The binder covered a varied surface on the pyrroline-5-carboxylate reductase catalytic N-terminal domain-containing protein of Sphingomonas aquatilis: a proline-rich loop bearing a phenylalanine, a tryptophan near the start of a helix, and scattered charged side chains, many of them basic. All structures here were predicted, and all binding outcomes came from scoring their interfaces rather than from measurement.

Target sequence, possibly a single domain: MRIGVIGAGWLGSTVGRLWVEAGHEVLFSSRTPSKLEELTAELGDNAIAGSFLDAAEFGEVALLSVRYPALPSLVMQVGDALAGRIVLDACNPFPPDRAEVIAAVEAAGVARTTQRHLPRARLVRAFSSVDADEIAVSAERRHGGRPLGVPLVSDDVEAMAVAEDLVRDCGCDPLNLGTMAHARIIENGEAGFRLHANVDGLRSILMRA

Starting minibinder, 70 residues: MSAIGRLFEQMREALAEPGATFEGAAYEFEARLDAIPDEEIDDRELYRAEQLLYDVQGSPASEVRAALER

Modelled complex:
């Protein structure tokens, strides 16, 4: 499928590379286009470089992986292009973040705060609670070990199913934690944040708490 | 020394001041990071720096400072 990576930092480029290797077409975007040239040259014809707007228009699905303070400005650029699209939200506030960001996150949580920025997007919290290097390790050993569990939450059943498949394409196992009402457990400061285990381990900790 | 390395050195210095907090020092780290041209930033190094800051958030300044000396 066509996937737009909005923010090709370390997490976005790690996940996007795995999707290219799984046979998807991926458009990578960054504020620093020169950094994208080496990445796309290495990955071949299924890897494309472009602007944030190019990624938003290209992707049937978008991965959102930018620094959290960039969201208001980014939405001005791409919000209309992401309307009705499935968006995998991997963004987290930088600790500590600006006071207004912290206040919003404490009140509503990260997932709902991102949804407020993108009210017309079909949002899935994905890749927000696991380290990029752990994803890469799981992908490398997919034939020799149990995959990393990647927790997911969404209010959108179809978007959840798409996200689960895209997690599997990274050599990881998805764990559907249900709706956005459950999002807090995988946010900073909670038991599911940066909890690196296989799906059985994640269930043991997150679905029995 | 890398751009991220210089930010950590500045953060360690800030944490040595009387009354320093993780929150104050981390805010300054973010502000200085925003001033660095994107081309000078190694994305992997920045990512790992962010993971370290998640690990030490909420700790007393002296413990954070010790962790940053790695």
């Amino acid at each position: 499928m066509r996937i737009g990576v909005i923010g090709a930092g370390w997490l976005g480029s790690t996940v996007g590379r795995l999707w290219v290797e799984a046979g998807h077409e991926v458009l990578f975007s960054s504020r620093t286009p020169s950094k994208l040239e080496e990445l796309t040259a290495e990955l071949g014809d299924n890897a494309i470089a472009g602007s944030f707007l190019d990624a938003a228009e290209f992707g049937e699905v978008a991965l959102l992986s930018v620094r959290y303070p960039a969201l208001p400005s980014l939405v001005m650029q791409v919000g209309d292009a992401l309307a009705g699209r499935i968006v995998l939200d991997a963004c987290n506030p930088f600790p500590p973040d600006r006071a207004e960001v912290i206040a919003a996150v404490e009140a509503a949580g990260v997932a709902r705060t991102t949804q407020r920025h993108l009210p017309r997007a079909r949002l899935v919290r994905a890749f927000s609670s696991v380290d990029a290097d752990e994803i890469a390790v799981s992908a490398e050993r997919r034939h020799g070990g149990r995959p990393l569990g990647v927790p997911l939450v969404s209010d959108d059943v179809e978007a959840m199913a798409v996200a689960e498949d895209l997690v599997r394409d990274c050599g990881c196992d998805p764990l559907n934690l249900g709706t956005m009402a459950h999002a807090r457990i995988i946010e900073n400061g909670e038991a599911g944040f940066r909890l690196h285990a296989n799906v059985d381990g994640l269930r043991s900790i997150l679905m029995r708490a | 020394m890398s751009a991220i390395g210089r930010l950590f050195e500045q953060m360690r210095e800030a944490l040595a001041e009387p009354g320093a907090t993780f929150e104050g020092a981390a805010y300054e780290f973010e502000a200085r990071l925003d001033a660095i041209p994107d081309e000078e930033i190694d994305d992997r190094e920045l990512y790992r720096a962010e993971q370290l800051l998640y690990d030490v958030q909420g700790s007393p300044a002296s413990e954070v400072r010790a962790a940053l000396e790695r």

The binder met this surface mainly with its second and third helices and the loop between them. Each candidate was made from the best design so far, called the parent sequence. Mutated residues always belong to the binder, and the partners they touched belong to the target.

## Candidate 1

The third helix received tyrosine in place of Arg44, which had rested on target Trp10, and glutamate in place of Gln51, which had hydrogen-bonded to Arg194. The candidate scored far below the parent sequence and was dropped. It could not be placed reliably on the target. Glutamate might have been expected to suit Arg194, so charge matching there did not explain the result.

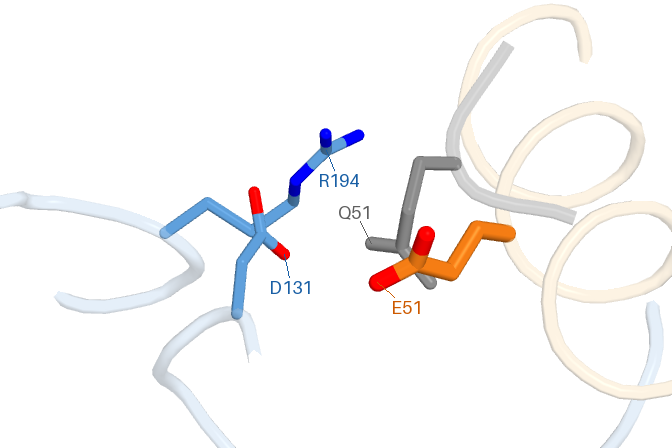
Glutamate in place of Gln51 near target Asp131 and Arg194, with the old side chain gray, the new one orange and target residues blue. Dashes in these pictures mark polar contacts in a single prediction; the description keeps to bonds found in a majority of the models.

## Candidate 2

The mutations were glutamine in place of Asp43, tyrosine in place of Arg44 and methionine in place of Tyr47. Asp43 had formed a salt bridge with target Lys35, the other two had touched Trp10, and Tyr47 had also hydrogen-bonded to the Ala132 backbone. Together they were predicted to diminish binding greatly. No dependable binding mode emerged, perhaps because glutamine lacks the charge and methionine the ring and hydroxyl those contacts used.

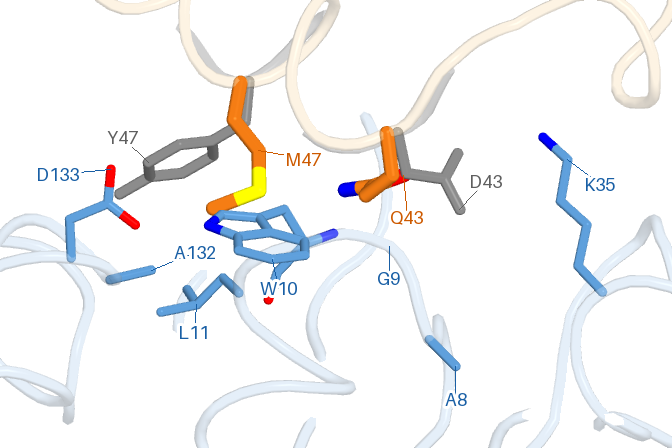
Methionine in place of Tyr47 and glutamine in place of Asp43, overlaid on the parent's pose near target Trp10, Lys35 and Ala132.

## Candidate 3

This candidate carried aspartate in place of Glu39, glutamine in place of Arg48, leucine in place of Glu50 and alanine in place of Gln51. Glu39 had grazed target Thr32 and Lys35, Arg48 had paired with Asp133, Glu50 had leaned on Phe94, and Gln51 had bonded to Arg194. It scored far below the parent sequence. Its placement was uncertain, possibly through losing a salt bridge and a hydrogen bond along the same helix.

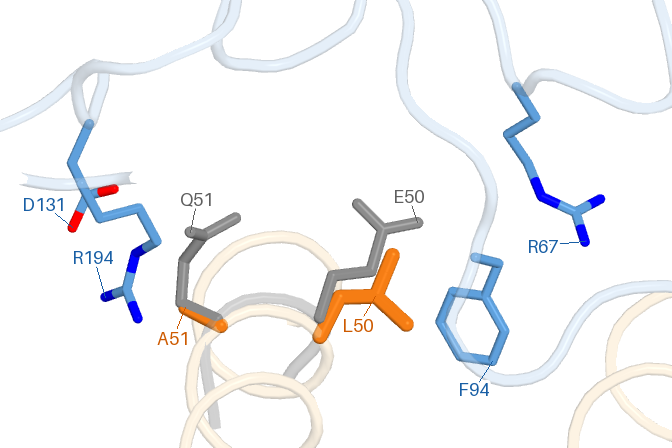
Leucine in place of Glu50 and alanine in place of Gln51, overlaid on the parent's pose near target Phe94 and Arg194.

## Candidate 4

Tyrosine went in place of Ile41, a loop residue with a backbone hydrogen bond to target Lys35, and glutamine in place of Leu53, which had lain against Phe94. Predicted binding diminished sharply, and the complex was too uncertain to read. A polar amide was probably a poor partner for the phenylalanine ring, though the bulkier loop residue may have contributed.

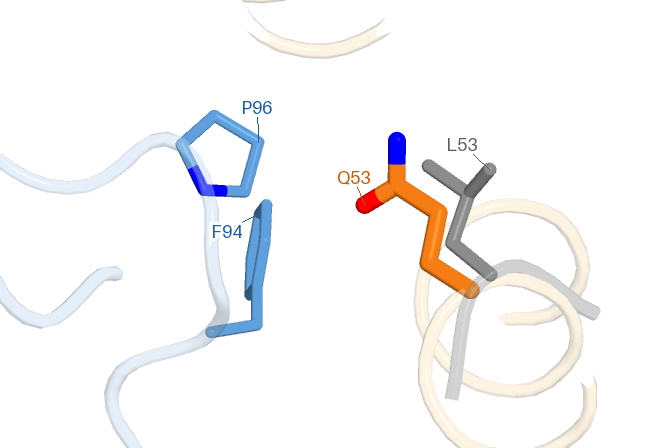
Glutamine in place of Leu53, with target Phe94 and Pro96.

## Candidate 5

Phenylalanine in place of Tyr54 came with methionine in place of Gln57. Tyr54 had hydrogen-bonded to the backbone of target Pro93, and Gln57 to Asn188. The pair scored below the parent sequence. Phe54 still touched target Pro95, Asn188 and Phe193, and Met57 still touched Pro95, but both hydrogen bonds disappeared. Their loss likely outweighed a new backbone bond from binder Gln51 to target Arg194.

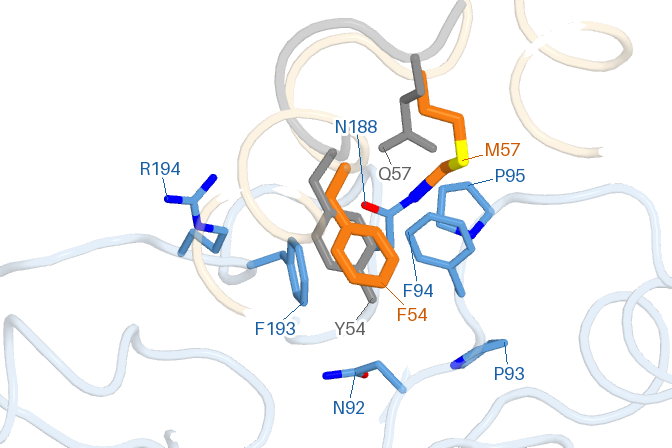
Phenylalanine in place of Tyr54 and methionine in place of Gln57, with target Pro93, Pro95, Asn188 and Phe193.

## Candidate 6

Here the binder had aspartate in place of Glu23, proline in place of Asp34, glutamate in place of Asp43 and alanine in place of Glu50. Glu23 had touched target Pro96 and Glu50 had touched Phe94, while Asp34 had paired with Arg67 and Arg98, and Asp43 with Lys35. The set was predicted to diminish binding severely and gave no trustworthy arrangement. Proline was a plausible cause, since it removes the charge and tends to disrupt helices.

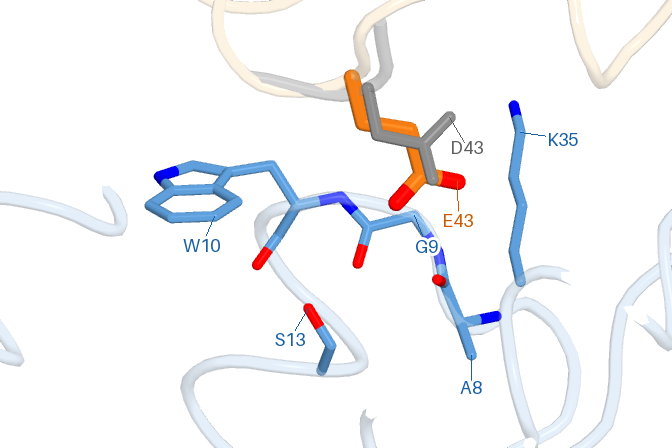
Glutamate in place of Asp43, overlaid on the parent's pose near target Gly9, Trp10 and Lys35.

## Candidate 7

The third helix took histidine in place of Asp43, glutamine in place of Arg48 and lysine in place of Asp55. The originals had formed salt bridges with target Lys35, Asp133 and Arg194, respectively. This candidate scored far below the parent sequence and found no clear position. Lost charge complementarity was the likely reason, with Lys55 potentially repelling target Arg194.

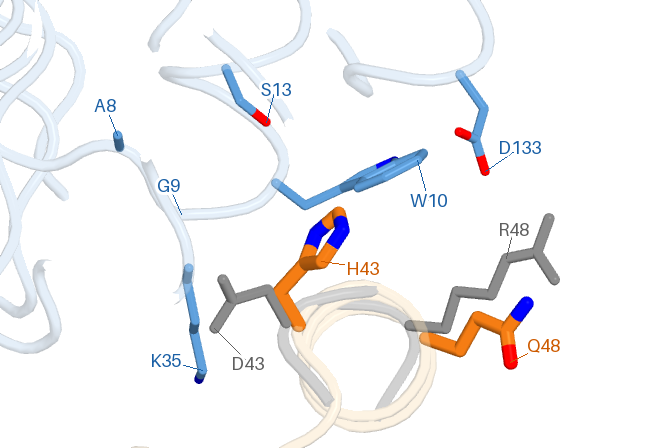
Histidine in place of Asp43 and glutamine in place of Arg48, overlaid on the parent's pose near target Lys35 and Asp133.

## Candidate 8

Tryptophan stood in place of Phe22, which had covered target Pro95 and Pro96, and glutamine in place of Ile41, whose backbone had bonded to Lys35. These mutations were predicted to diminish binding. Gln41 kept the backbone bond, but Trp22 reached only Pro95, suggesting that the larger ring fitted the prolines less well.

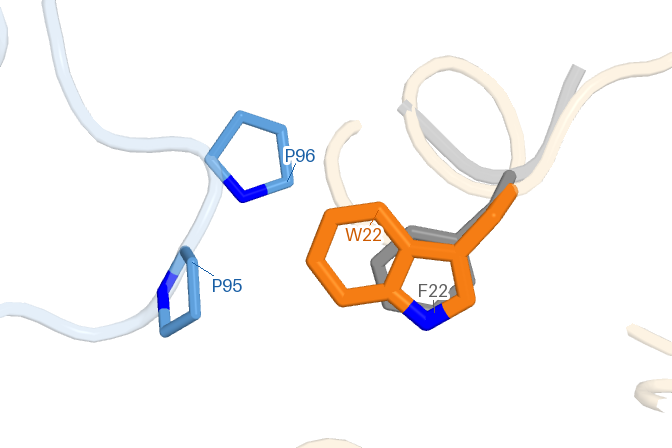
Tryptophan in place of Phe22, with target Pro95 and Pro96.

## Candidate 9

The mutations were valine in place of Phe22, asparagine in place of both Glu39 and Arg48, and methionine in place of Leu53. Phe22 and Leu53 had contacted the target's proline-rich loop, Glu39 had brushed Thr32 and Lys35, and Arg48 had paired with Asp133. The result scored below the parent sequence. Val22 and Asn48 lost steady contact with the target. That apparently cost more than was gained as Met53 spread across Phe94, Pro95 and Pro96 and binder Asp38 added bonds to target Thr32 and Lys35.

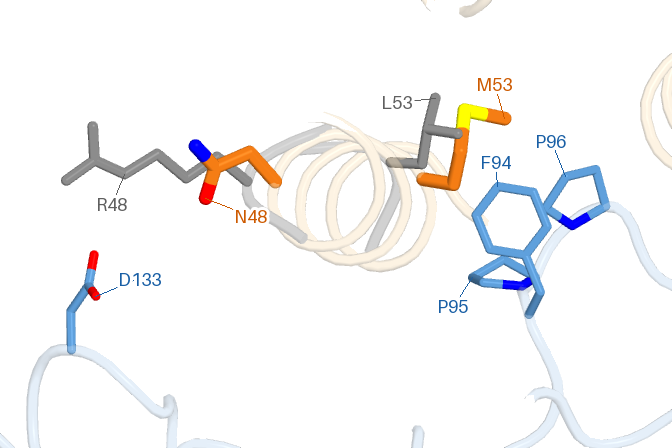
Methionine in place of Leu53 and asparagine in place of Arg48, with target Phe94, Pro95, Pro96 and Asp133.

## Candidate 10

Tyrosine in place of both Leu33 and Asp34 accompanied methionine in place of Glu50 and glutamine in place of Leu53. Leu33 had skimmed target Arg67, Asp34 had paired with Arg67 and Arg98, and the others had touched Phe94. Predicted binding diminished greatly, leaving the binder's position unresolved. Removing an acid beside the arginines and a hydrophobic leucine beside Phe94 may both have mattered.

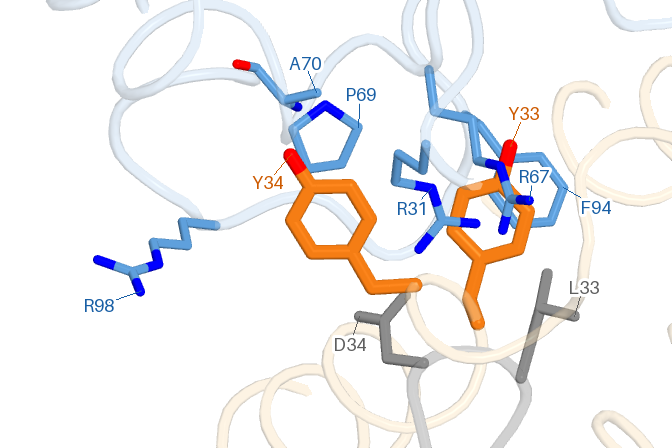
Tyrosine in place of both Asp34 and Leu33, with target Arg31, Arg67, Phe94 and Arg98.

## Candidate 11

This candidate had aspartate in place of Glu23, arginine in place of Ala31, phenylalanine in place of Leu53 and leucine in place of Glu69. Glu23 had touched target Pro96 and Leu53 had touched Phe94, while the others had no lasting partners. It scored above the parent sequence and replaced it, carrying all four mutations forward. Phe53 lay against Phe94, Asp23 only grazed Pro96, and binder Tyr54 gained contact with target Arg194. Pairing aromatic rings was a plausible benefit, although no mutation was tested alone.

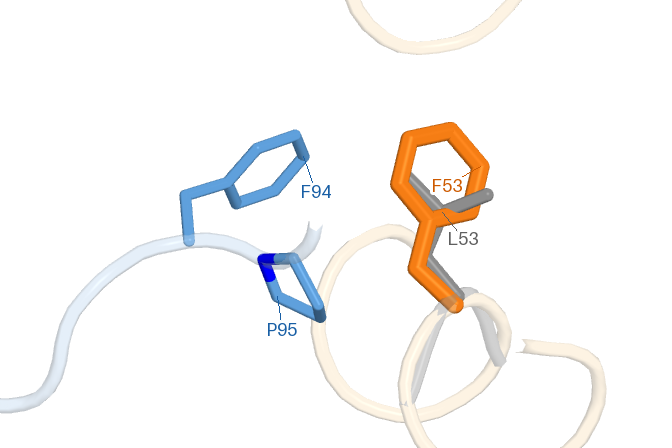
Phenylalanine in place of Leu53, with target Phe94 and Pro95.

## Candidate 12

The binder received aspartate in place of both Phe29 and Gln51, alanine in place of Ile41 and histidine in place of Asp43. Phe29 had rested on target Phe94, Gln51 had bonded to Arg194, and the others had engaged Lys35. It scored far below the parent sequence, without a credible docked arrangement. Putting a charge against Phe94 and losing the Lys35 salt bridge were likely costs.

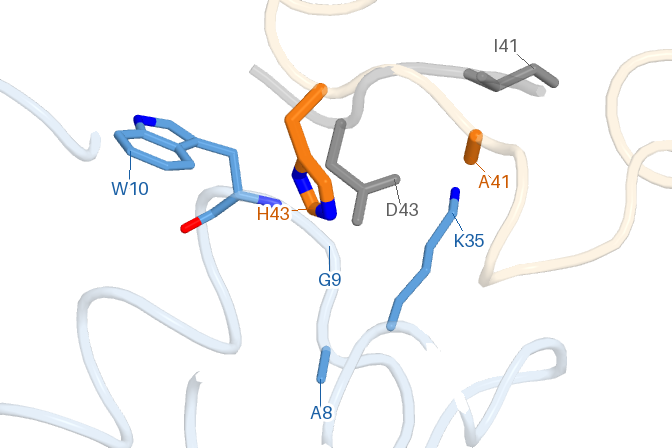
Histidine in place of Asp43 and alanine in place of Ile41, overlaid on the parent's pose near target Gly9, Trp10 and Lys35.

## Candidate 13

Aspartate went in place of Gly24 and glutamate in place of Ala35 in the second helix, with isoleucine in place of Arg65 in the fourth. None of the originals had consistently touched the target. The combination was predicted to boost binding and became the parent sequence. The new residues also lacked steady partners, and binder Phe22 lost contact with target Pro96, so the contacts did not explain the gain. Replacing a flexible glycine may have steadied the helix.

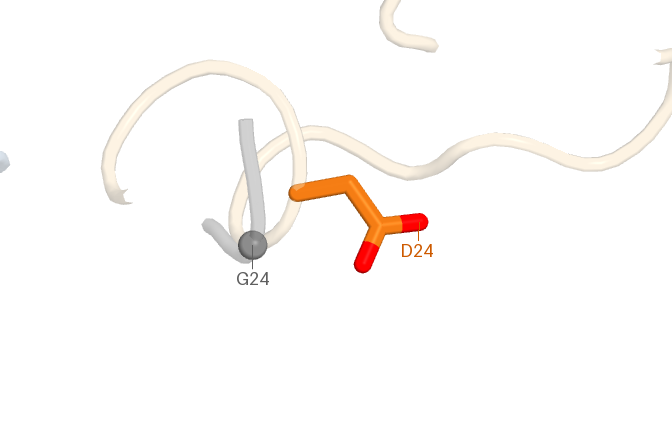
Aspartate in place of Gly24, with no target residue close enough to draw.

## Candidate 14

The mutations were aspartate in place of Glu30, glutamine in place of Glu50, leucine in place of Phe53 and isoleucine in place of Tyr54. All four originals had touched the target's proline-rich loop, with Glu30 pairing with Arg98, Phe53 now spanning Phe94 to Pro96, and Tyr54 bonding to Pro93. The candidate scored far below the parent sequence. Asp30 paired with Arg67 instead and Gln50 stayed on Phe94, but Leu53 merely brushed Pro95, and Ile54 kept only Phe94 and Phe193. Losing the rings and the tyrosine's hydrogen bond probably loosened the fit.

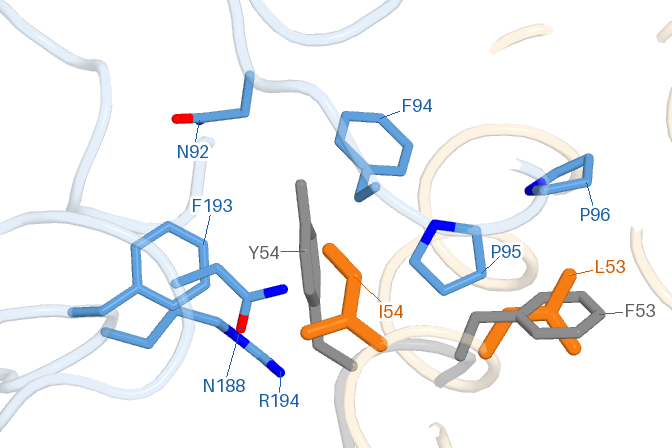
Isoleucine in place of Tyr54 and leucine in place of Phe53, with target Phe94, Pro95, Asn188 and Phe193.

## Candidate 15

Leucine was put in place of Glu39, which had touched target Thr32, and asparagine in place of Asp55, which had paired with Arg194. Binding was predicted to diminish steeply. Leu39 contacted Thr32 and Lys35, Asn55 held Arg194 by a hydrogen bond alone, and binder Phe53 and Tyr54 both lost target Pro95. The charge at position 55 may have helped seat the helix, though an effect of the leucine could not be excluded.

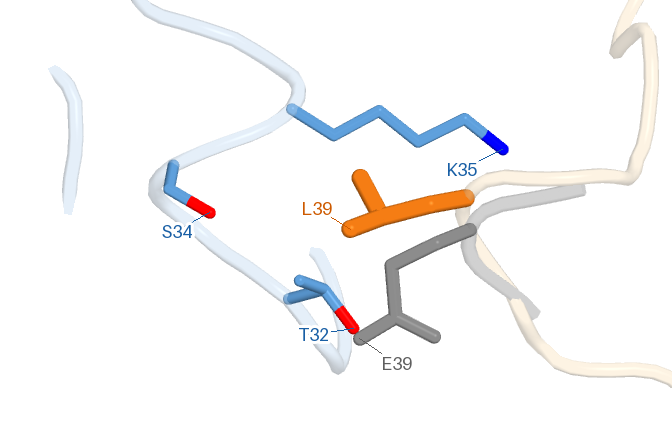
Leucine in place of Glu39, with target Thr32, Ser34 and Lys35.

## Candidate 16

The third helix carried proline in place of Asp43, glutamine in place of Arg44, phenylalanine in place of Tyr47 and lysine in place of Asp55. In that order, the originals had bonded to target Lys35, Asp133, the Ala132 backbone and Arg194. This version scored far below the parent sequence, and its orientation was unreliable. Stripping polar partners along the helix seemed the likeliest explanation.

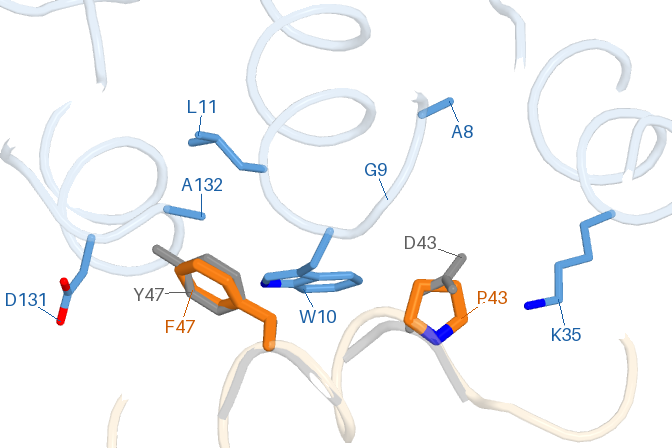
Phenylalanine in place of Tyr47 and proline in place of Asp43, overlaid on the parent's pose near target Trp10, Lys35 and Ala132.

## Candidate 17

Isoleucine in place of Asp38 was combined with lysine in place of Tyr54. Asp38 had formed a salt bridge with target Arg31, and Tyr54 had nestled among Phe94, Pro95, Asn188 and Phe193. The pair was predicted to diminish binding greatly, and no convincing complex formed. Isoleucine cannot balance an arginine's charge, and lysine probably suited the largely nonpolar site poorly.

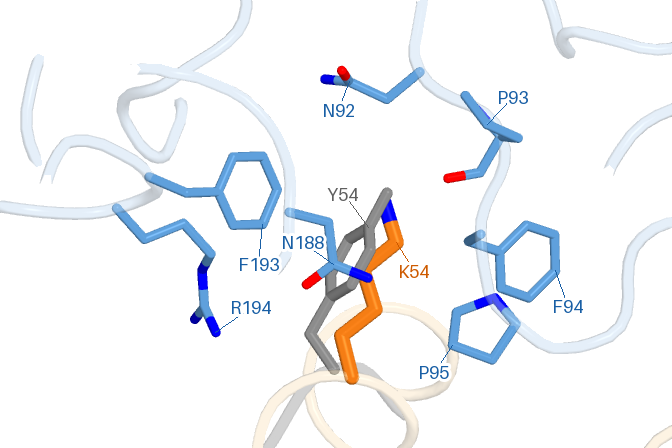
Lysine in place of Tyr54, overlaid on the parent's pose near target Pro93, Phe94, Phe193 and Arg194.

## Candidate 18

Arginine went in place of Tyr27 and serine in place of Val56, neither of which had held a steady target contact. The candidate scored above the parent sequence, and both mutations were kept. Arg27 lay against target Arg98 despite their like charges, while Ser56 had no regular partner. Binder Met11 and Phe22 picked up target Pro96, and binder Asp23 hydrogen-bonded to the target's Ala99 backbone, although Tyr54 lost Pro95. The gain may have come from this resettling around the loop.

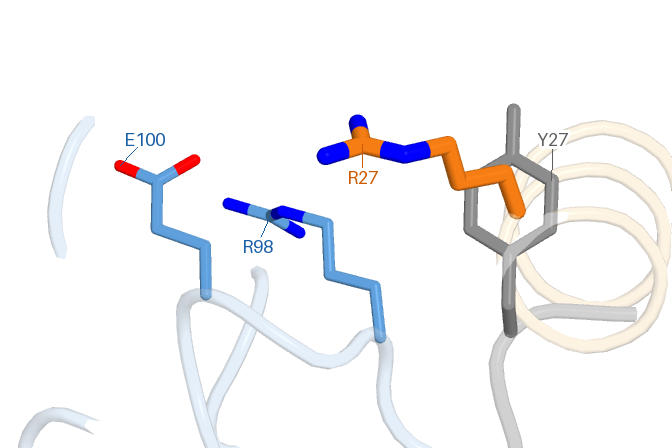
Arginine in place of Tyr27 near target Arg98 and Glu100, with the old binder overlaid on the new pose.

## The resulting design

Candidate 18 was the best overall, scoring far above the starting design with a confidently predicted interface. It carried the mutations of candidates 11, 13 and 18, giving binder Asp23, Asp24, Arg27, Arg31, Glu35, Phe53, Ser56, Ile65 and Leu69.

Final sequence: MSAIGRLFEQMREALAEPGATFDDAAREFERRLDEIPDEEIDDRELYRAEQLFYDSQGSPASEVIAALLR

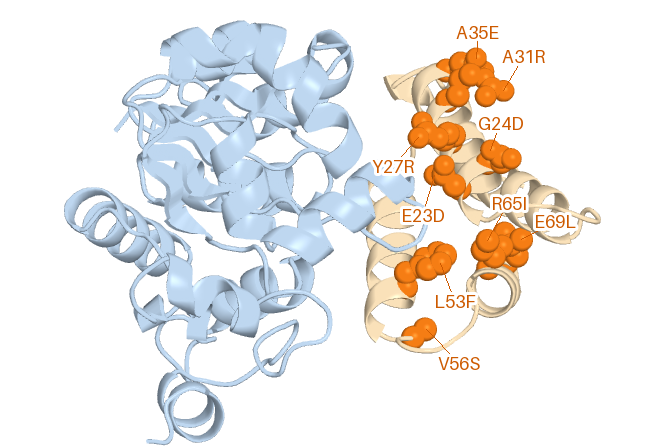
The whole final complex, with the target pale blue, the binder pale orange and side chains that differ from the start as orange spheres.

The predictions favored aromatic cover for the target's Phe94, Pro95 and Pro96, supplied by phenylalanines at binder positions 22, 29 and 53. They also favored tyrosines at 47 and 54, whose rings met target Trp10 and Phe193, respectively, and which hydrogen-bonded to the target's backbone. Around these, they favored matched charges: binder Glu30, Asp34, Asp38, Asp43 and Asp55 facing target Arg98, Arg67, Arg31, Lys35 and Arg194, and binder Arg44 and Arg48 facing the acidic patch at target Asp133. Glutamines at binder positions 51 and 57 added hydrogen bonds to target Arg194 and Asn188.

Because mutations always came in groups, each preference remained an inference. The predicted gains preserved the charged pairings while enlarging the side chain at 53 or altering peripheral positions. The predictions disfavored neutralizing or reversing those charges, removing the tyrosine hydroxyls, resizing Phe22, putting proline in the contacting helices, and swapping the hydrophobic residues against target Phe94 for polar ones.